User: What surface of the target does this nanobody cover?

Model: It covers a patch of the divalent-cation tolerance protein CutA, from Alphaproteobacteria, where strands bearing aromatic side chains lie beside a loop that follows a helix. All structures and binding effects here are computed predictions, and none has been tested by experiment.

User: These are the sequences, numbered sequentially along each chain rather than by an antibody scheme.

Target: MTEALRLLYVTTADAEEARSIGRAAVEAGLAACANVLPAMTSIYRWQGAVEEAGEAVLILKTRAALVAAATDLIRERHSYDLPCVVALPIVGGNRGFLDWIVAETGPRDAR

Starting nanobody: QVQLQESGGGLVQAGGSLRLSCTTSGLRYRNFAISWFRQAPGEEREFVGAIGVYTGSTDYADSVKGRFTISRDNAKNTFYLQMNSLKTEDTAVYYCAAGPRRYRREAEKMKYWGQGTQVTVSS

How do they meet?

Model: The binder's CDR1 and CDR2 reach both the target's Trp46 and its loop around Asp81. CDR3 lies by target Ser79, and the framework touches target Gln47. Each round is compared with the parent sequence, meaning the best design up to that point.

User: What does p.Pro100Tyr do in CDR3?

Model: Predicted affinity is higher, so this becomes the parent sequence. Proline rests against target Ser79 alone, whereas tyrosine also reaches Ala13 and Tyr80. Its broad ring probably covers surface that proline leaves exposed. Nearby, binder Arg102 replaces Arg101 in hydrogen bonding to the backbone of target Glu76.

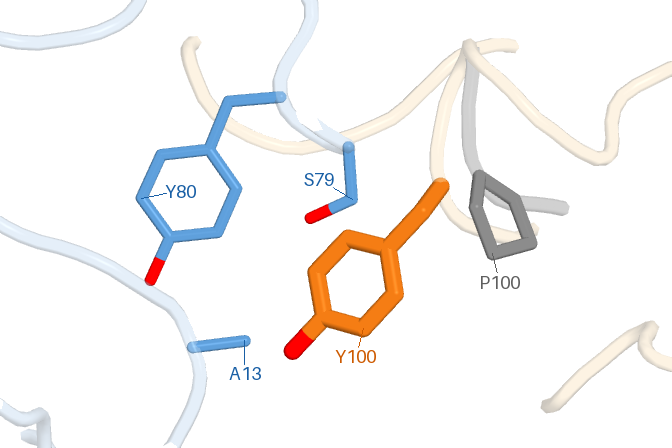
The p.Pro100Tyr edit beside target Ala13, Ser79 and Tyr80, with the old side chain gray, the new one orange and target residues blue. Each close-up shows one of several predicted models, with close polar atoms joined by dashes; some don't hold up in repeat predictions, and the text doesn't count them.

User: How about p.Tyr100Gly with p.Tyr103Val, both in CDR3?

Model: The pair gives much lower predicted affinity and no reliable binding pose. Glycine removes the ring lying against target Ala13, Ser79 and Tyr80, while binder Tyr103 has no stable contact to lose. The missing ring at 100 is a plausible cause, but the two edits aren't separated.

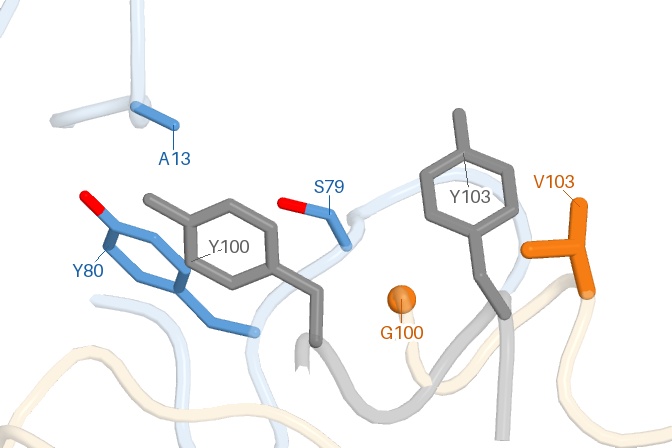
The p.Tyr100Gly and p.Tyr103Val edits, with target Ala13, Ser79 and Tyr80.

User: What if p.Asn31Lys and p.Phe32His in CDR1 join p.Gly52His in CDR2?

Model: Predicted affinity is far lower, and the complex cannot be placed with confidence. In the parent sequence, binder Asn31 leans on target Tyr80, while Phe32 and Gly52 only graze target Asp81. Histidine may be too bulky for the glycine's place, though any of the three could be responsible.

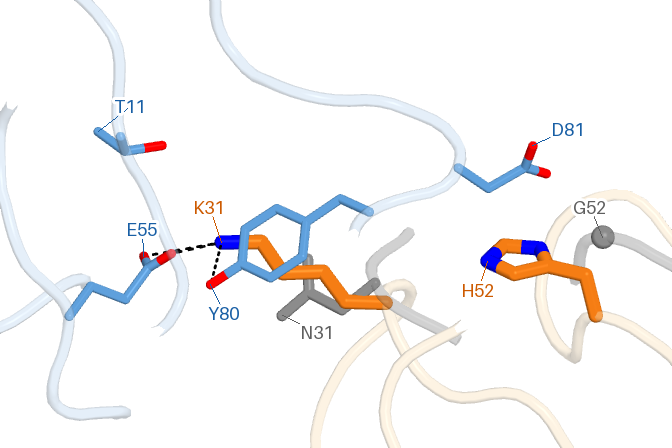
The p.Asn31Lys and p.Gly52His edits near target Thr11, Glu55, Tyr80 and Asp81.

User: And p.Tyr29His in CDR1 with p.Arg101Asp in CDR3?

Model: Here predicted affinity is much lower, with no trustworthy pose. Binder Tyr29 normally lies against target Trp46, and binder Arg101 hydrogen bonds to the backbone of target Ser79 and Tyr80 while touching Asp81. An aspartate there could repel Asp81, and histidine offers Trp46 a smaller, more polar ring.

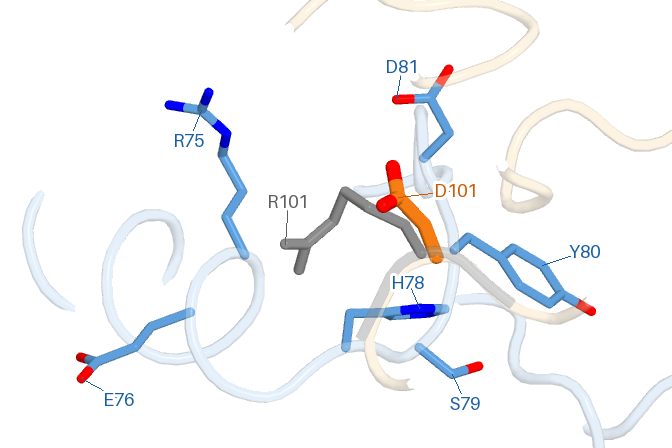
The p.Arg101Asp variant laid onto the parent's pose, near target Ser79, Tyr80 and Asp81.

User: What happens with p.Tyr100Arg alone?

Model: Predicted affinity is lower. Arginine keeps the contact with target Ser79 but gives up Ala13 and Tyr80, although binder Arg102 gains a hydrogen bond to the backbone of target Arg77. A flexible, charged chain seems a poor substitute for a flat ring here.

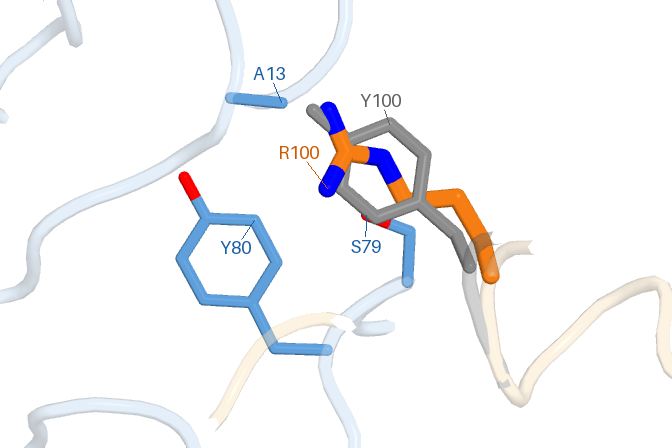
The p.Tyr100Arg edit beside target Ala13, Ser79 and Tyr80.

User: How does p.Phe32Leu fare together with p.Thr55Ile in CDR2?

Model: It has far lower predicted affinity, and no convincing pose emerges. Binder Phe32 hardly meets the target, but Thr55 hydrogen bonds to target Asp81 through both backbone and side chain. Isoleucine has no hydroxyl to offer that carboxylate, which makes it the likelier suspect.

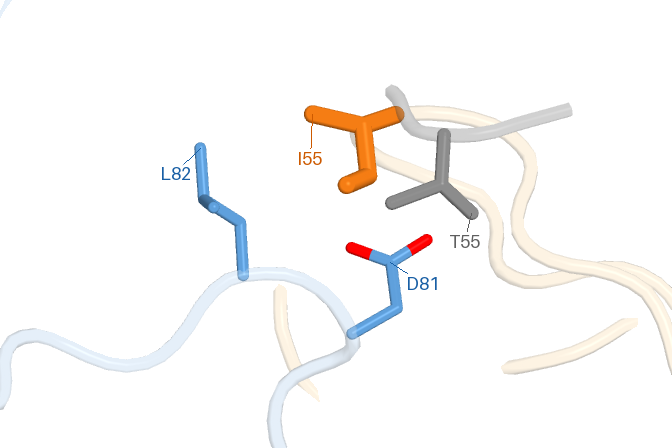
The p.Thr55Ile edit next to target Asp81 and Leu82.

User: Suppose CDR3 takes p.Tyr100Arg, p.Arg104Trp and p.Ala107Pro.

Model: That leaves predicted affinity lower. Binder Arg100 hydrogen bonds to target Ser79, and binder Arg101 gains a salt bridge with target Asp81, but position 100 again loses target Ala13 and Tyr80. Binder positions 104 and 107 make no lasting contact before or after, so the result resembles that of p.Tyr100Arg alone.

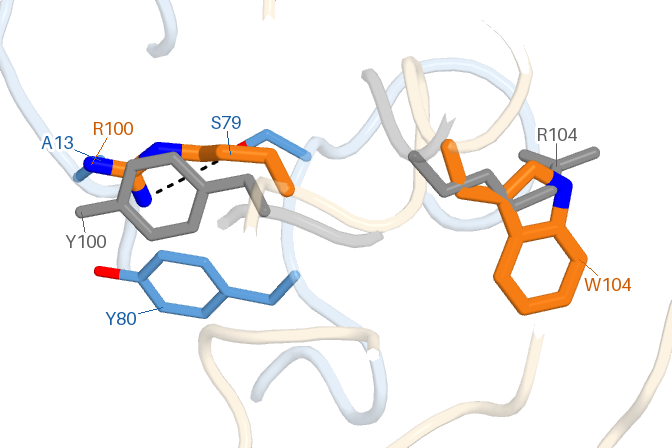
The p.Tyr100Arg and p.Arg104Trp edits, with target Ala13, Ser79 and Tyr80.

User: What about p.Thr55Val?

Model: Predicted affinity is much lower. Valine keeps the backbone hydrogen bond to target Asp81 and touches Asp81 and Leu82, but the side-chain bond disappears. The pose shifts, with binder Arg28 leaving target Tyr44 and Ala53 for Trp46, Gln47 and Glu51. Valine is nearly threonine's shape, so this points to the hydroxyl as an anchor.

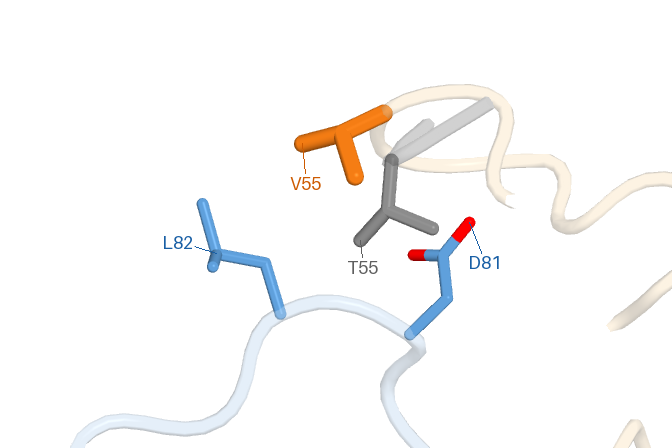
The p.Thr55Val edit by target Asp81 and Leu82, with the old binder laid onto the new pose.

User: And p.Thr55Asn?

Model: Far lower predicted affinity follows, without a dependable pose. Asparagine can donate hydrogen bonds, but its amide reaches farther than threonine's hydroxyl and has a different shape. Pairing with target Asp81 apparently takes the proper geometry as well as polarity.

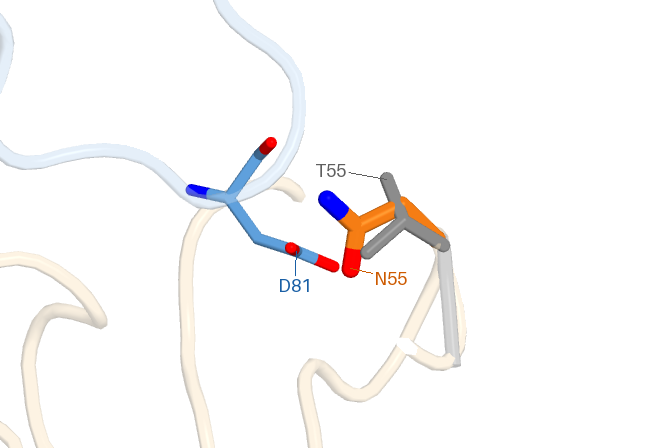
The p.Thr55Asn variant laid onto the parent's pose, beside target Asp81.

User: What comes of p.Arg30Lys and p.Asn31Asp in CDR1, plus p.Gly52Met?

Model: Predicted affinity is much lower, and the binder's placement is uncertain. Binder Arg30 ordinarily forms a salt bridge with target Glu55 and backbone bonds with Asp81 and Leu82. Lysine keeps the charge but has fewer hydrogen-bond donors. Aspartate at 31, by target Tyr80, adds negative charge near acidic residues, and methionine may crowd position 52. Their separate effects are unknown.

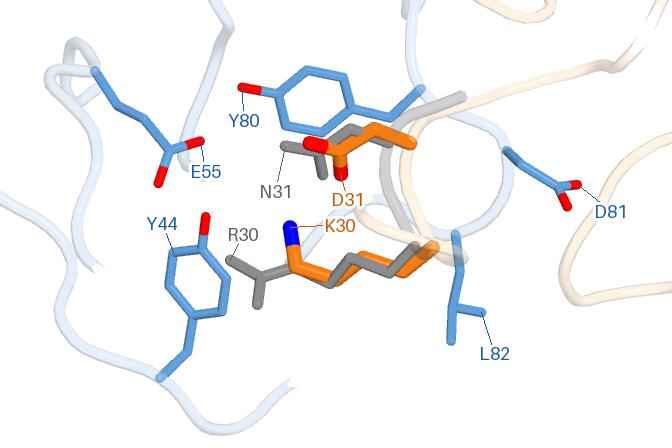
The p.Arg30Lys and p.Asn31Asp edits among target Tyr44, Glu55, Tyr80, Asp81 and Leu82.

User: How do p.Tyr29Val and p.Thr55His work together?

Model: They give far lower predicted affinity, with no pose that can be trusted. Valine removes the ring that meets target Trp46, and histidine puts a bulky ring where the hydroxyl binds target Asp81. Given the single edits at binder position 55, that change might suffice.

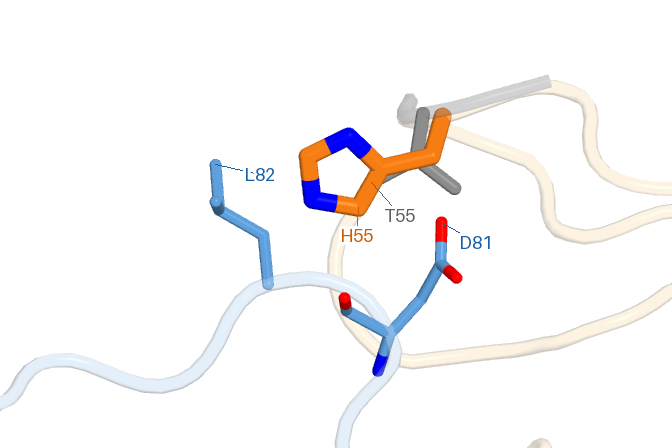
The p.Thr55His edit beside target Asp81 and Leu82.

User: What does p.Tyr100His do?

Model: Predicted affinity is much lower, and no clear pose results. Histidine is aromatic, but smaller and more polar than tyrosine, so it may cover target Ala13, Ser79 and Tyr80 poorly. The contacts don't explain why the setback is so large.

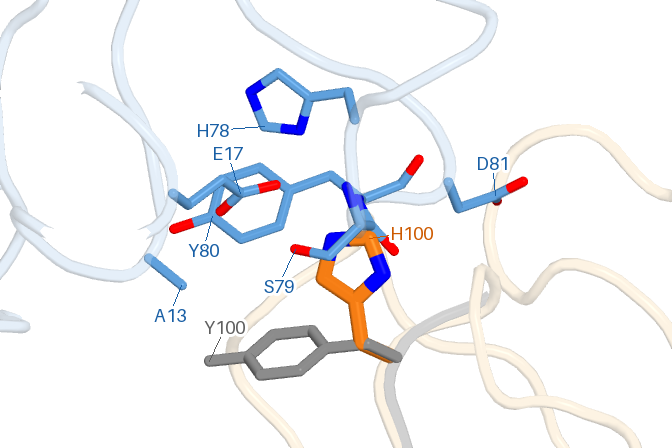
The p.Tyr100His variant laid onto the parent's pose, near target Ala13, Ser79 and Tyr80.

User: How about p.Asn31Arg with p.Phe32Asn?

Model: Predicted affinity is much higher, and both edits enter the parent sequence. Where binder Asn31 only leans on target Tyr80, arginine also hydrogen bonds to it and to the backbone of target Gly54, and its own backbone pairs with that of target Asp81. Binder position 32 still just brushes Asp81, and binder Arg28 loses its hold on target Tyr44 and Ala53. Arginine's reach and multiple donors plausibly explain the gain, though neither edit appears alone.

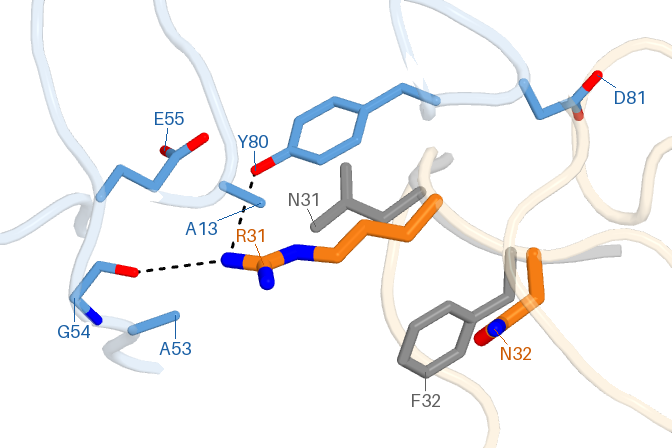
The p.Asn31Arg and p.Phe32Asn edits near target Gly54, Glu55, Tyr80 and Asp81.

User: What about p.Tyr29Phe, with p.Arg105Gly and p.Glu106Asp in CDR3?

Model: Predicted affinity is essentially unchanged, so the parent sequence stays. Phenylalanine lies against target Tyr44 and Trp46 just as tyrosine does, suggesting that the hydroxyl is dispensable. Binder positions 105 and 106 have no consistent target contact in either version.

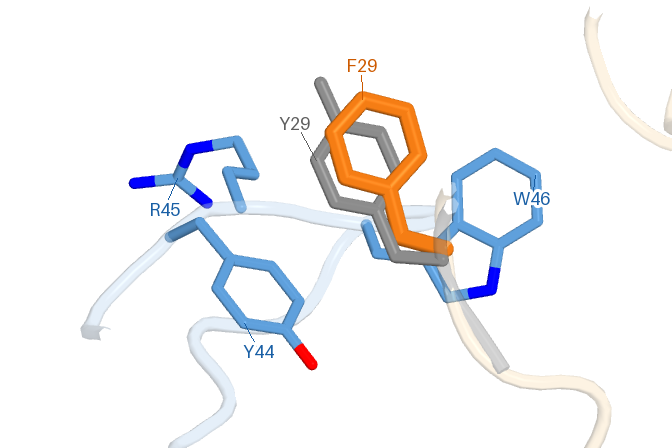
The p.Tyr29Phe edit beside target Tyr44, Arg45 and Trp46.

User: And p.Leu27Asp in CDR1?

Model: This one has lower predicted affinity. Binder Leu27 makes a backbone hydrogen bond to target Trp46, which aspartate scarcely touches. The framework's Ala75 also loses its bond to target Gln47, despite gains by binder Arg30 at target Thr11, Glu55 and Tyr80. Since the lost bonds involve backbone, leucine may help by holding the loop in shape.

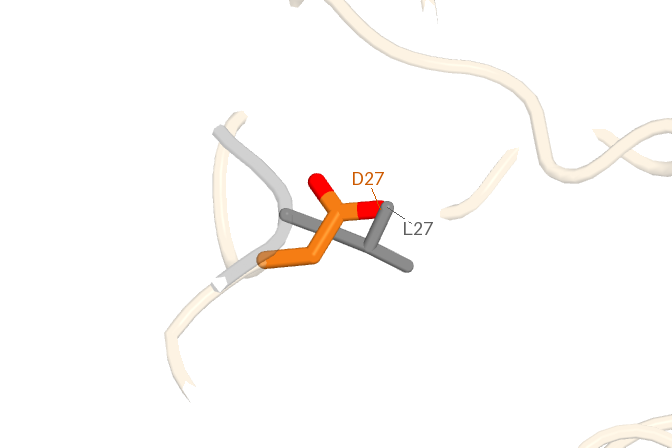
The p.Leu27Asp edit, with no target residue close enough to be drawn.

User: What if p.Tyr29Leu and p.Arg30Ile accompany p.Tyr54Ser in CDR2?

Model: Predicted affinity is lower. Binder Leu29 loses target Tyr44 and only skims Trp46. Binder Ile30 settles against those two rings, abandoning arginine's bonds to the backbone of target Asp81 and Leu82, while binder Ser54 keeps tyrosine's contacts with that pair. Binder Leu27 and Arg31 lose hydrogen bonds too, and Arg28 gains a salt bridge to target Glu51. CDR1 seems to rearrange unfavorably, but no single edit can be blamed.

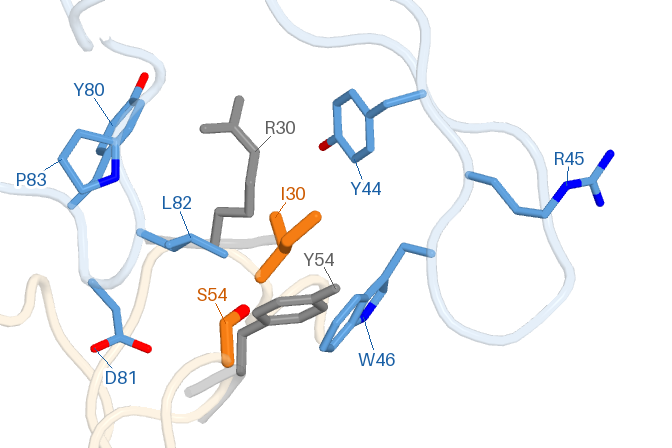
The p.Arg30Ile and p.Tyr54Ser edits near target Tyr44, Trp46, Asp81 and Leu82.

User: How does CDR1 fare with p.Arg28Leu, p.Tyr29Phe and p.Asn32Tyr?

Model: Predicted affinity is higher, making this the new parent sequence. Binder Phe29 preserves the packing against target Tyr44 and Trp46. Before and after, binder position 28 only brushes target Tyr44, Trp46 and Ala53, and position 32 only grazes target Asp81. The contacts don't account for the improvement, and the credit belongs to the set.

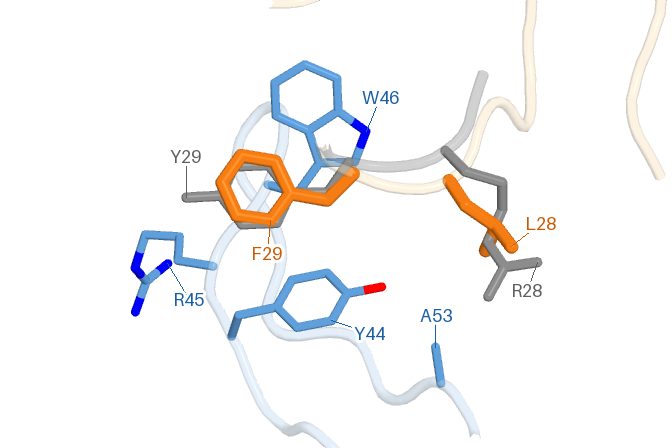
The p.Tyr29Phe and p.Arg28Leu edits beside target Tyr44, Arg45, Trp46 and Ala53.

User: What does p.Thr55Ile do by itself?

Model: It brings far lower predicted affinity. Isoleucine retains the backbone bond to target Asp81 and the packing against Asp81 and Leu82, but loses the side-chain hydrogen bond. As with valine, hydrophobic contact apparently cannot replace the hydroxyl.

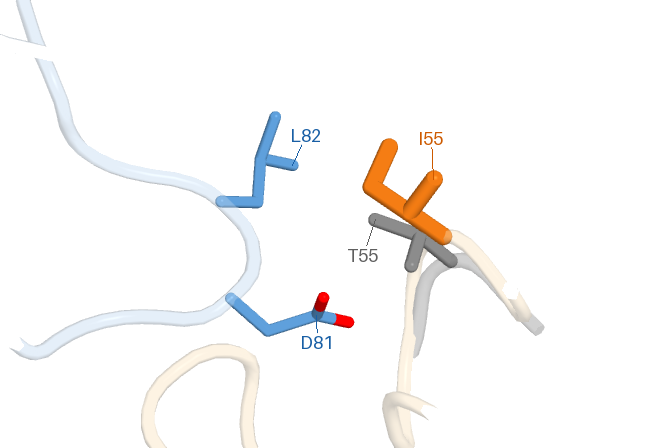
The p.Thr55Ile edit against target Asp81 and Leu82.

User: Which design is best overall?

Model: It is the one carrying p.Arg28Leu, p.Tyr29Phe, p.Asn31Arg, p.Phe32Tyr and p.Pro100Tyr relative to the start. Its predicted affinity is much higher than the starting nanobody's, and its interface is modelled with confidence.

Final nanobody: QVQLQESGGGLVQAGGSLRLSCTTSGLLFRRYAISWFRQAPGEEREFVGAIGVYTGSTDYADSVKGRFTISRDNAKNTFYLQMNSLKTEDTAVYYCAAGYRRYRREAEKMKYWGQGTQVTVSS

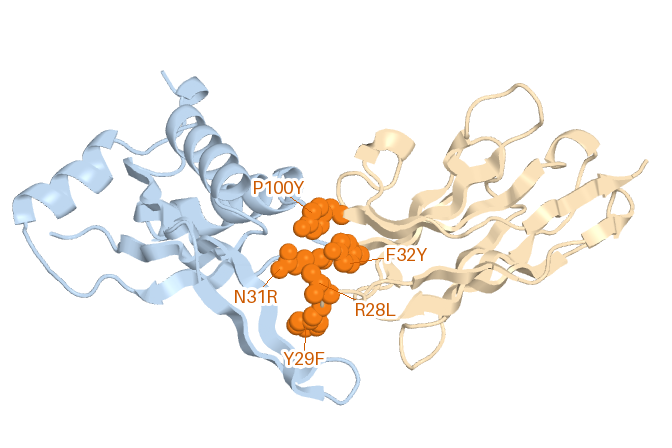
The whole final complex, with the target pale blue, the binder pale orange and side chains that differ from the start as orange spheres.

User: So what does this target want from a binder?

Model: The predictions favor a close hydrogen-bonding fit to the target's loop from Ser79 to Leu82. Binder backbone at 30, 31, 53 to 55, 101 and 102 grips that loop, and threonine at 55 supplies a well-placed hydroxyl for target Asp81. Arginines at binder 30 and 31 reach target Glu55, Gly54 and Tyr80, although their support comes from combined edits.

The predictions also favor rings on either side: tyrosine at binder 100 over target Ala13, Ser79 and Tyr80, and phenylalanine or tyrosine at binder 29 against target Tyr44 and Trp46. Leucine is preferred to aspartate at binder 27.

They argue most directly against replacing binder Thr55, even with valine, and against arginine or histidine at 100. Less certainly, they discourage bulk at binder 52 and acidic side chains at 31 or 101, close to the target's Asp81.